Student: The target is a BRCT domain-containing protein from Staphylococcus aureus.

Target sequence: MHIKSHIFYGKHICFTGALKSFTRKDIAQKITDIGSIFDHSVKKTTNYLIVGNLENLEKTHNYKKSSKIIKAEKLLNEGQDIEILSEMDFLKFL

Starting antibody Fv: VH: QVQLQESGPGLVKPSETLSLTCTVSGSSFLFFHAHWVRQPPGKGLEGLGVIYHNGDTYYNSALMSRVTISKDNSKSQVSLKMSSLTAADTAVYYCARIVPKGERSVWGQGTTVTVSS VL: DIQMTQSPSSLSASLGDRVTISCSASQGISNYLNWYQQKPDGTVKLLIYYASNLKSGVPSRFSGSGSGTDYTLTISSLQPEDIATYYCQQSYSKPYTFGGGTKLEIK

Backbone model:
């Protein structure tokens, strides 16, 4: 049963980094229940990359980028419809 | 949902510097890019430039000597500064995120700036 | 900067008419072209992205076509709420640039 009014409905969502609130399996199931598509890697069709612990990295101003973040930034610069969210922002919208 | 809100002075004097801000909500600002676009009364839309999340900027070549776009990640704000104002700079100023290959482009309401003695 | 030339600058048409608006770029832009509608109150809304993709919620009477340097916005049957100014905008090369606009009015 999908939630068609949800902002994540029909969206491709990829994750990088450990999430505080969920295992990967549990969050994959939760977004699939909403009607999202779980992406194992960042692709041209990916709409969101969710970054675990991003907010803490922002505070330190010393930010190591995963290969998924680098790929998402490249796609964003090439004009793809992709958004990078912190875990905190993702949870607010979930 | 992503929302953009422009703010700044409504009236400025010729020769002074315009300073506008665009406040972003509903997204993780660290990775946000923003455009500034203006529209003089009775005229069309004119892009002023863009700033990307890494700080890279690209400016309208006709205006680049007078325009600076910057961002403040701690305030979730993108700023526009434009020096040496004349009456021709009277316009509605918009901030926007433009997504070339998707539908999630977003525009602010616009803020009116009048340049007058 | 890529120059965008839009024609006509104004257009008067009857309800139910098929309306076409043309947009030409100073170089090839590989379908990196958006169409926007600006209502008289100044509100700017995306209609079409990447030359031909209709934004969700936009009526199906709107369509976009073209390639290379030449692009077209079509309204298949003009409705009263379509009174607006329409802009094309290239997103191939930064900074992005706009056409001069087409003001659409009802006869």
């Amino acid at each position: 049963m999908h939630i068609k009014s949800h902002i994540f409905y029909g969206k491709h969502i990829c994750f990088t980094g450990a999430l505080k609130s969920f295992t990967r399996k549990d969050i994959a199931q939760k977004i699939t229940d909403i009607g999202s598509i779980f992406d194992h890697s960042v692709k041209k069709t990916t709409n969101y990359l969710i970054v675990g612990n991003l907010e803490n990295l922002e505070k330190t101003h010393n930010y190591k980028k995963s290969s998924k973040i680098i790929k998402a930034e490249k796609l964003l610069n090439e004009g793809q419809d992709i958004e990078i969210l912190s875990e905190m922002d993702f949870l607010k919208f979930l | 949902q992503v929302q953009l809100q422009e703010s700044g002075p409504g009236l400025v004097k010729p020769s002074e510097t315009l300073s506008l801000t665009c406040t972003v909500s509903g997204s993780s600002f660290l990775f946000f890019h923003a455009h500034w676009v203006r529209q003089p009364p009775g005229k069309g839309l004119e892009g002023l430039g863009v700033i990307y999340h890494n700080g890279d900027t690209y400016y309208n070549s006709a205006l680049m000597s007078r325009v600076t776009i910057s961002k403040d990640n701690s305030k979730s704000q993108v700023s526009l500064k434009m020096s040496s104002l004349t009456a021709a700079d009277t316009a509605v100023y918009y901030c926007a995120r433009i997504v070339p290959k998707g539908e999630r482009s977003v525009w602010g309401q616009g803020t009116t700036v009048t340049v007058s003695s | 900067d890529i120059q965008m030339t839009q024609s006509p600058s104004s257009l008067s048409a009857s309800l139910g008419d098929r309306v076409t608006i043309s947009c030409s770029a100073s170089q090839g832009i590989s379908n990196y072209l958006n169409w926007y509608q600006q209502k008289p109150d100044g509100t700017v809304k995306l209609l079409i992205y990447y030359a031909s993709n209709l934004k969700s919620g936009v009526p199906s009477r709107f369509s976009g076509s073209g390639s290379g340097t030449d692009y077209t916005l079509t309204i298949s049957s003009l409705q009263p709420e379509d009174i607006a100014t329409y802009y094309c905008q290239q997103s191939y090369s930064k900074p992005y640039t706009f056409g001069g606009g087409t003001k659409l009015e009802i006869k």

Tutor: Every structure and binding effect here is a computed prediction, plausible but unmeasured.

Student: Numbering each chain sequentially, the first step is heavy-chain K101L. Lys101 lies against target Gly79 and Gln80, with a backbone hydrogen bond to Gly79. Would the variant bind better or worse?

Tutor: Far worse, by prediction, with no reliable binding pose. Leucine could make the same backbone bond, so lysine's charge or flexibility probably matters.

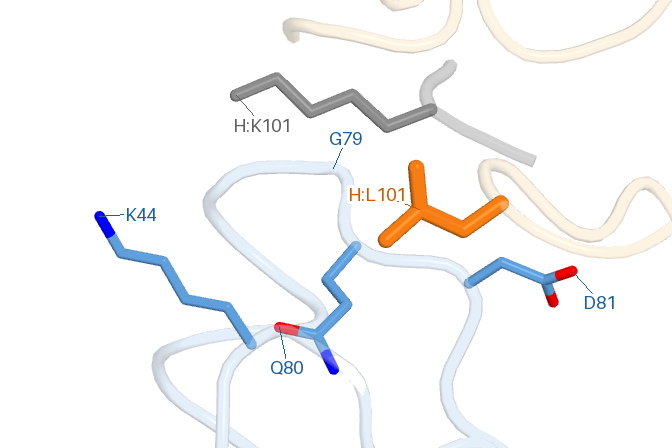
Heavy-chain K101L, old side chain gray and new orange, with target Gly79, Gln80 and Asp81 in blue. Dashes in these pictures mark polar contacts in a single prediction; the discussion ignores those that don't recur across predictions.

Student: Heavy-chain Gly26 grazes target Glu83 and Phe93. Heavy-chain Arg104 forms salt bridges with target Asp81 and Glu83 and hydrogen bonds with Asn47, Tyr48 and Asp81. How would G26K+R104L fare?

Tutor: Likely far worse than the start. No convincing complex emerges. Leucine cannot replace arginine's polar contacts, though either substitution could be responsible.

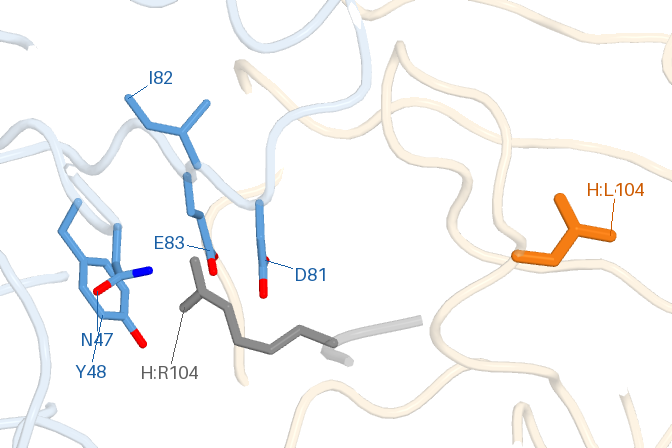
Heavy-chain R104L overlaid on the earlier pose, near target Asp81 and Glu83.

Student: Heavy-chain Gly102 only brushes target Asp81. What is expected of G102S?

Tutor: Probably much diminished binding, with no dependable pose. The contacts don't explain it; the CDR-H3 loop may need a backbone shape that glycine adopts easily.

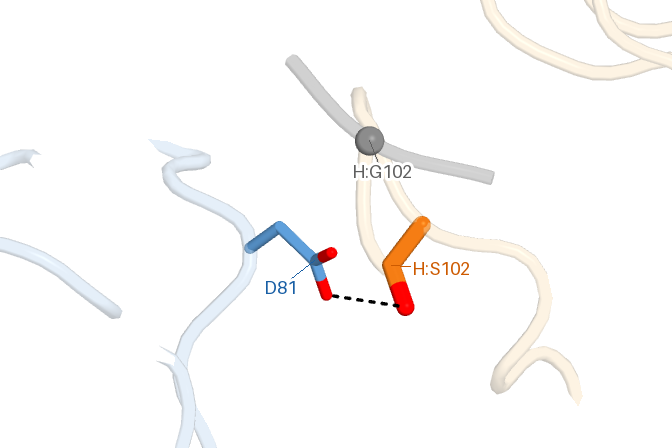
Heavy-chain G102S beside target Asp81.

Student: Heavy-chain Phe31 rests against target Leu54, Ile69, Glu73 and Ile84, and heavy-chain His53 against that same glutamate. Is F31Y+H53Y tolerated without loss of affinity?

Tutor: Yes, predicted affinity even improves, and this becomes the working design. Tyr31 hydrogen-bonds to target Glu73 and still touches Ile84, and both tyrosines meet target Leu76. Together these presumably outweigh the contacts lost by heavy-chain Tyr52 and light-chain Lys94.

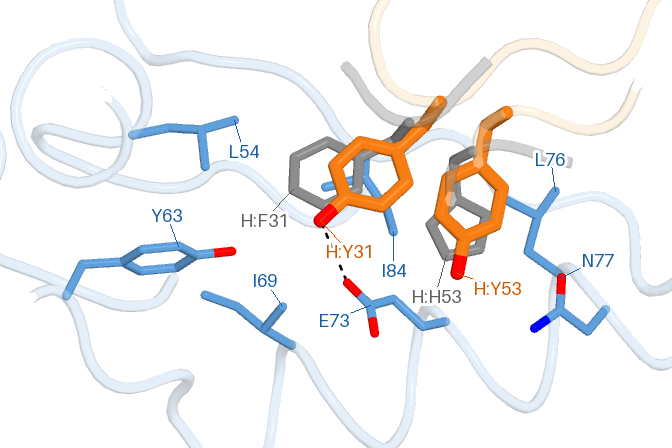
Heavy-chain F31Y+H53Y with target Glu73, Leu76 and Ile84.

Student: Heavy-chain Val99 sits against target Asp81. Does V99H make the binder less sticky?

Tutor: Yes, much less, as modelled. Histidine only skims target Ile82, and hydrogen bonds from other residues to target Asp81 and Glu83 disappear. The larger ring may displace the loop.

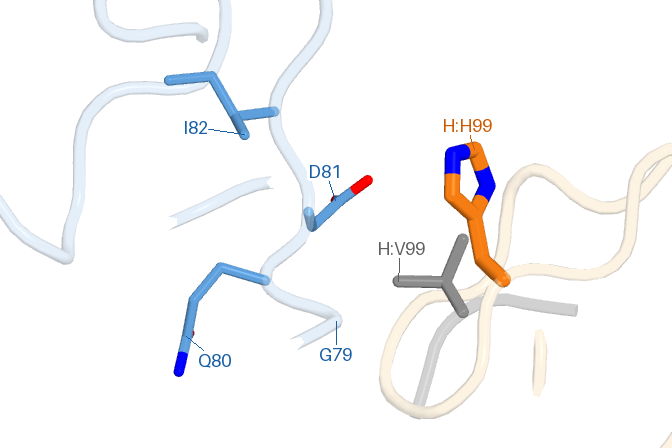
Heavy-chain V99H near target Asp81 and Ile82.

Student: Heavy-chain Leu30 touches target Glu58, His33 touches target Leu76, and Tyr52 grazes target Asn77. Weaker or stronger with L30Y+H33N+Y52R?

Tutor: Stronger in the prediction, so all three are kept. Tyr30 spans target Leu57 and Glu58, Arg52 hydrogen-bonds to target Asn77, and Asn33 hardly reaches target Leu76. Broader packing and the new bond may both help, but their shares are unknown.

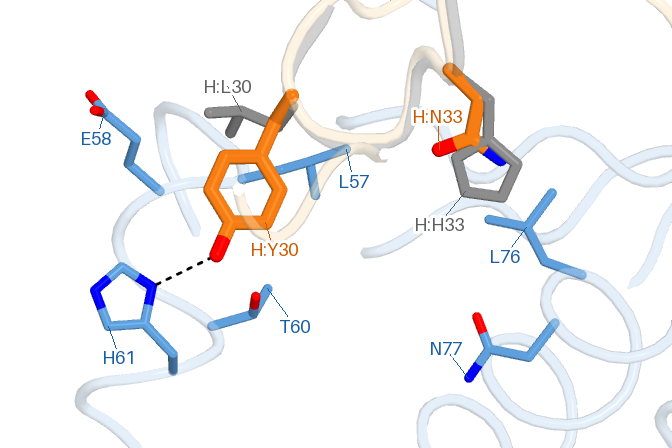
Heavy-chain L30Y+H33N with target Leu57, Glu58 and Leu76.

Student: Heavy-chain Tyr30 now covers target Leu57 and Glu58, while Tyr53 touches target Leu76 and hydrogen-bonds to Asn77. Would Y30R+Y53M bind better or worse than the working design?

Tutor: It is predicted to bind far worse. Arg30 gains a salt bridge to target Glu58, but Met53 lacks the Asn77 bond, and heavy-chain Tyr31 loses its bond to target Glu73. The charge pair apparently cannot make up for that.

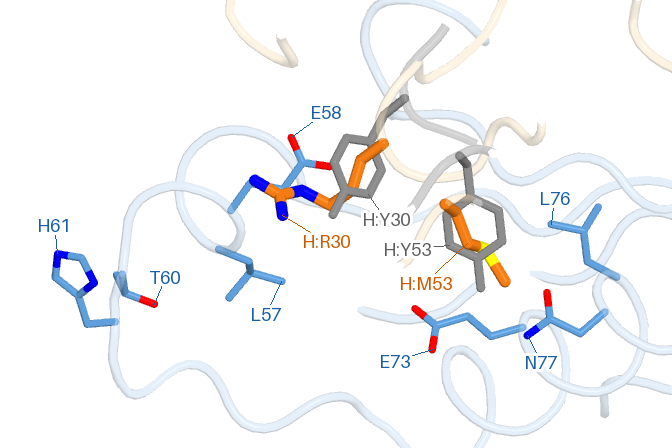
Heavy-chain Y30R+Y53M with target Glu58, Glu73 and Asn77.

Student: Light-chain Tyr32 scarcely reaches target Glu78. What should we expect from Y32R?

Tutor: Probably improved binding, and it joins the working design. Arginine also scarcely reaches Glu78, so direct contacts offer no explanation. Longer-range attraction to this acidic surface is one possibility.

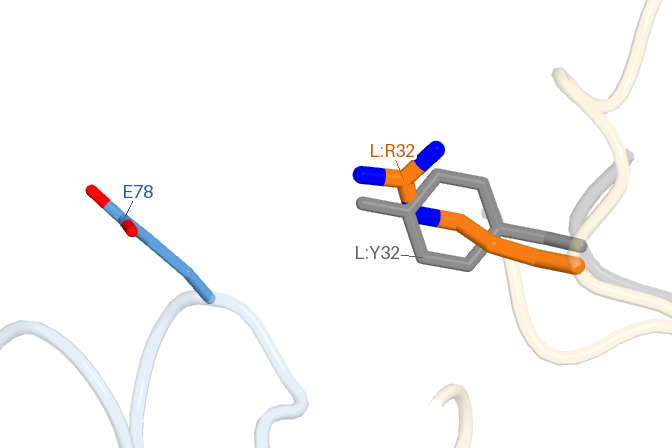
Light-chain Y32R near target Glu78.

Student: Heavy-chain Tyr31 nestles among target Leu57, Glu73, Leu76 and Ile84, hydrogen-bonding to Thr60 and Glu73. Heavy-chain Lys101 still meets target Gly79 and Gln80. Is Y31N+K101Y tolerated?

Tutor: No, predicted affinity falls sharply, and the pose is uncertain. Asparagine is probably too small to fill the ring's space, though losing Lys101 could suffice.

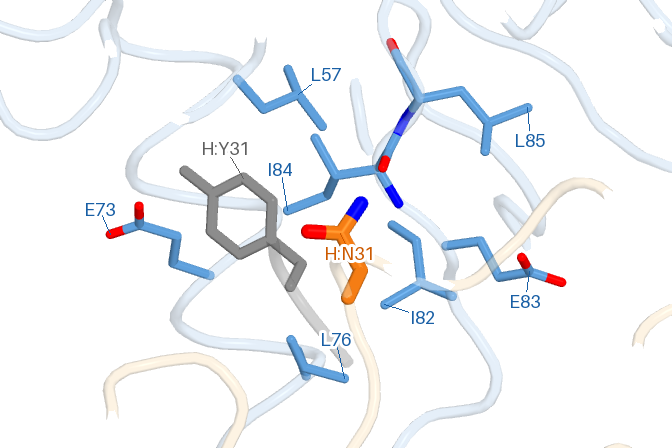
Heavy-chain Y31N overlaid on the earlier pose, among target Leu57, Glu73, Leu76 and Ile84.

Student: Heavy-chain Arg104 still engages target Asn47, Tyr48, Asp81 and Glu83. Does R104L alone make the binder less sticky?

Tutor: Yes, far less by prediction, with no settled pose. This isolates the substitution and suggests that the two acids need a charged partner, which leucine cannot be.

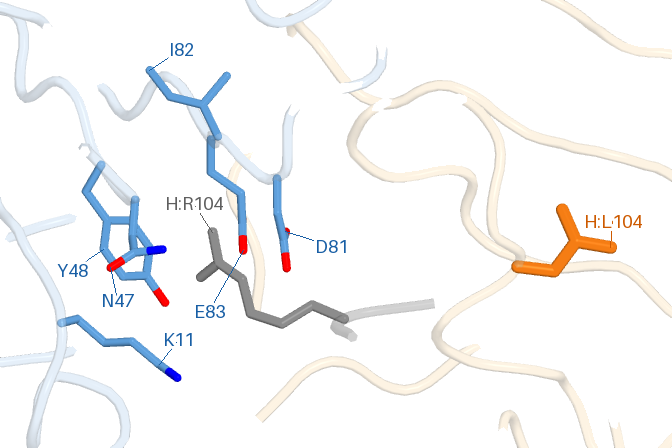
Heavy-chain R104L overlaid on the earlier pose, beside target Tyr48, Asp81 and Glu83.

Student: Take that arginine together with heavy-chain Tyr30, which lies on target Leu57 and Glu58. Weaker or stronger with Y30L+R104Q?

Tutor: Much weaker, as computed. Leu30 touches target Leu54 instead. Gln104 keeps packing and a backbone bond with target Asp81, but both salt bridges vanish. Polarity without charge seems insufficient, although Y30L may contribute.

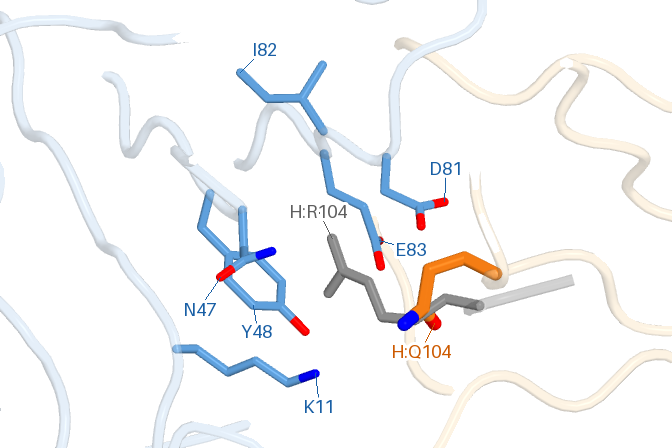
Heavy-chain R104Q with target Tyr48, Asp81 and Glu83.

Student: Heavy-chain Tyr30 and Tyr31 cover the target helices around Leu57 and Glu73, and heavy-chain Lys101 bonds to target Gly79. Would Y30A+Y31F+K101N bind better or worse?

Tutor: Far worse is the prediction, and no trustworthy pose appears. A ring, a hydrogen-bonding hydroxyl and a charge go at once, so none can be singled out.

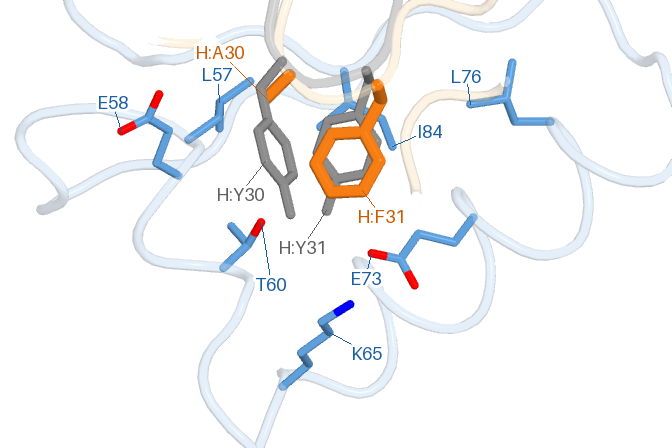
Heavy-chain Y30A+Y31F overlaid on the earlier pose, near target Leu57, Glu58 and Glu73.

Student: Heavy-chain Ser27 hydrogen-bonds to target Glu83, and Tyr53 contacts target Leu76 and Asn77. Were the binder to carry S27G+Y53K, how would it fare?

Tutor: Likely far worse. Glycine loses the Glu83 bond, Lys53 finds no lasting partner, and heavy-chain Ser28 lets go of target Leu85, Ser86 and Asp89. Glycine may loosen CDR-H1, and new bonds to the target's backbone apparently do not compensate.

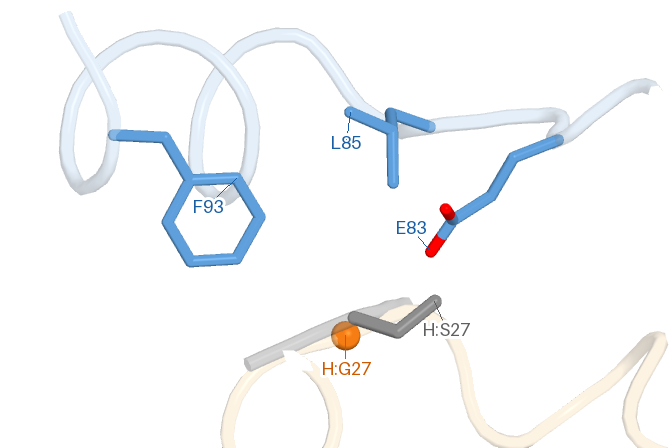
Heavy-chain S27G near target Glu83, Leu85 and Phe93.

Student: Heavy-chain Tyr30 meets target Leu57 and Glu58, Tyr53 meets target Leu76 and Asn77, and light-chain Arg32 brushes target Glu78. What is expected of heavy-chain Y30P+Y53T with light-chain R32S?

Tutor: Probably greatly diminished binding. Thr53 still bonds to target Asn77, but Pro30 and Ser32 make no stable contact, and heavy-chain Tyr31 loses some packing and its bond to target Glu73. The neighboring rings may help seat Tyr31.

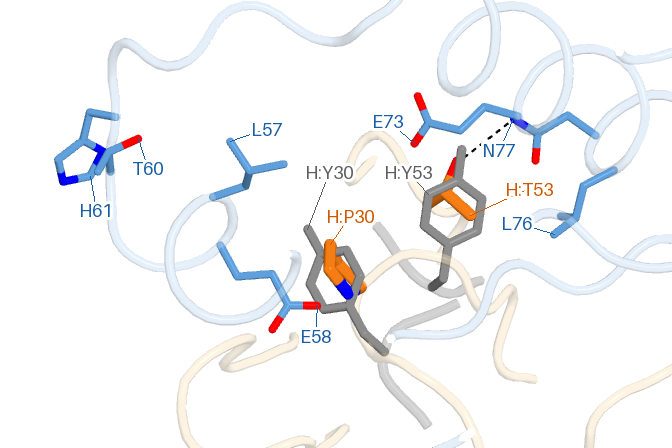
Heavy-chain Y30P+Y53T with target Leu57, Glu58, Leu76 and Asn77.

Student: Heavy-chain Gly26 grazes target Phe93, while Arg104 pairs with target Asp81 and Glu83. Is G26A+R104K tolerated without loss?

Tutor: No, predicted affinity drops. Ala26 still only grazes Phe93. Lys104 keeps the salt bridge to target Asp81 but loses the one to Glu83 and the hydrogen bond to Tyr48. Charge seems to preserve part of the network, while arginine's branched tip reaches more partners.

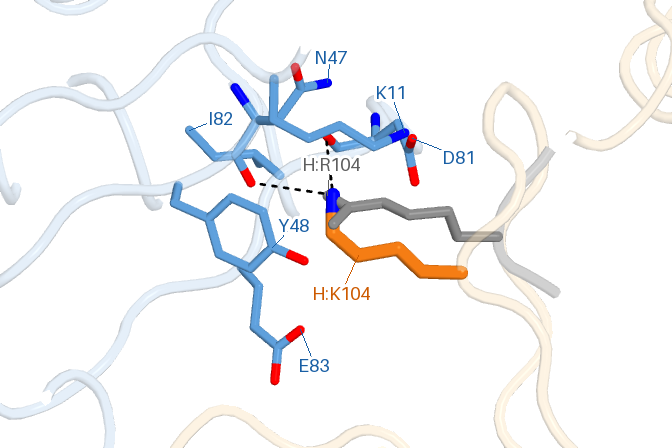
Heavy-chain R104K with target Asn47, Tyr48, Asp81 and Glu83.

Student: Target Glu83 also takes a hydrogen bond from heavy-chain Ser27 and a salt bridge from heavy-chain Arg97. Weaker or stronger with S27I+R97Q?

Tutor: Much weaker, by prediction. Ile27 leans on target Leu85, and Gln97 has no consistent contact. Depriving Glu83 of two partners is the likely cost.

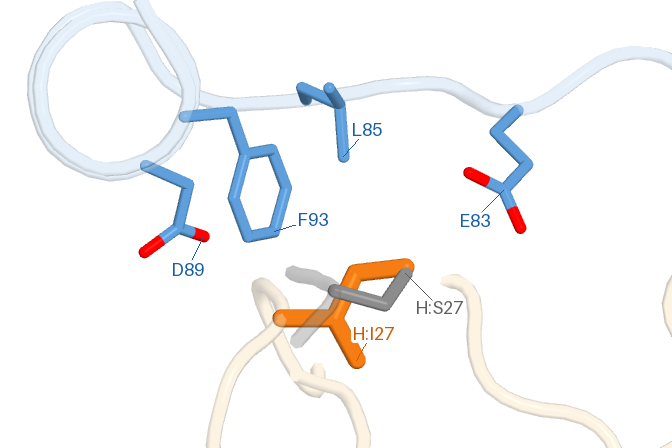
Heavy-chain S27I near target Glu83 and Leu85.

Student: Heavy-chain Ser28 touches target Leu85 and hydrogen-bonds to Asp89 and the Ser86 backbone. Would S28F bind better or worse?

Tutor: Worse, as modelled. Phenylalanine contacts target Leu54, Ile84 and Leu85 but makes neither hydrogen bond. The extra hydrophobic contact seems not to repay their loss.

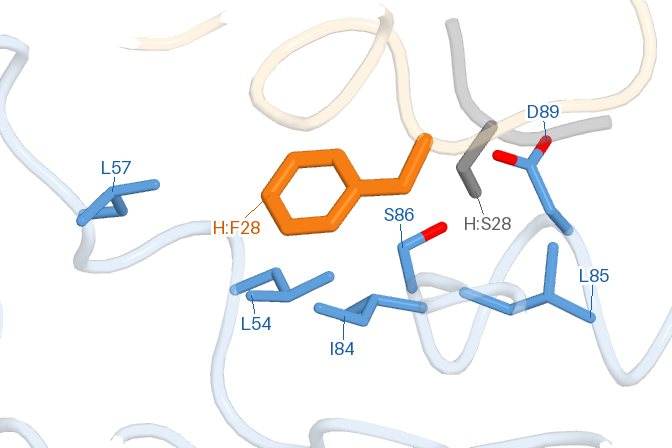
Heavy-chain S28F with target Leu54, Ile84, Leu85, Ser86 and Asp89.

Student: Which design comes out best overall?

Tutor: The one carrying heavy-chain L30Y+F31Y+H33N+Y52R+H53Y and light-chain Y32R. It is predicted to bind far better than the start, with a confidently modelled interface.

Its sequence: VH: QVQLQESGPGLVKPSETLSLTCTVSGSSFYYFNAHWVRQPPGKGLEGLGVIRYNGDTYYNSALMSRVTISKDNSKSQVSLKMSSLTAADTAVYYCARIVPKGERSVWGQGTTVTVSS VL: DIQMTQSPSSLSASLGDRVTISCSASQGISNRLNWYQQKPDGTVKLLIYYASNLKSGVPSRFSGSGSGTDYTLTISSLQPEDIATYYCQQSYSKPYTFGGGTKLEIK

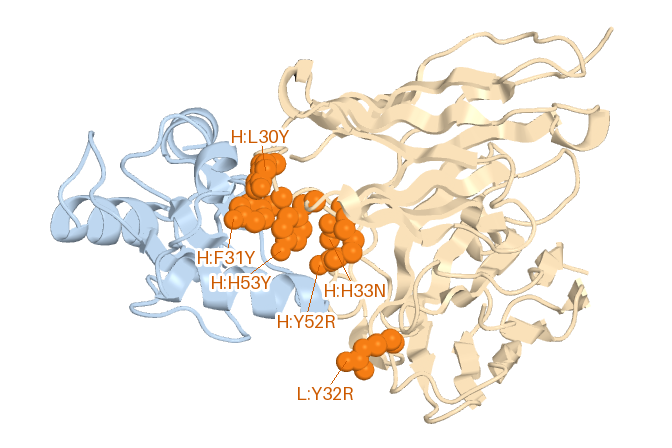
The final complex, target pale blue and binder pale orange, with side chains that differ from the start as orange spheres.

Student: What does this target want from a binder?

Tutor: The predictions favor positive charge facing target Asp81 and Glu83, supplied by heavy-chain Arg104 and supported by Arg97. Between them, they favor keeping compact Val99, Lys101 and flexible Gly102. Small hydroxyl side chains at heavy-chain 27 and 28 suit target Glu83, Ser86 and Asp89.

Against the target's helices, they favor tyrosines at heavy-chain 30, 31 and 53, which combine broad packing with, at 31 and 53, hydrogen bonds. Heavy-chain Arg52 adds a bond to target Asn77. These gains come in groups, so individual credit is uncertain; only light-chain Arg32 helps as a lone substitution.

They argue against neutralizing heavy-chain 104, enlarging 99 or 102, stripping out the tyrosine rings, or trading hydrogen bonds for hydrophobic bulk.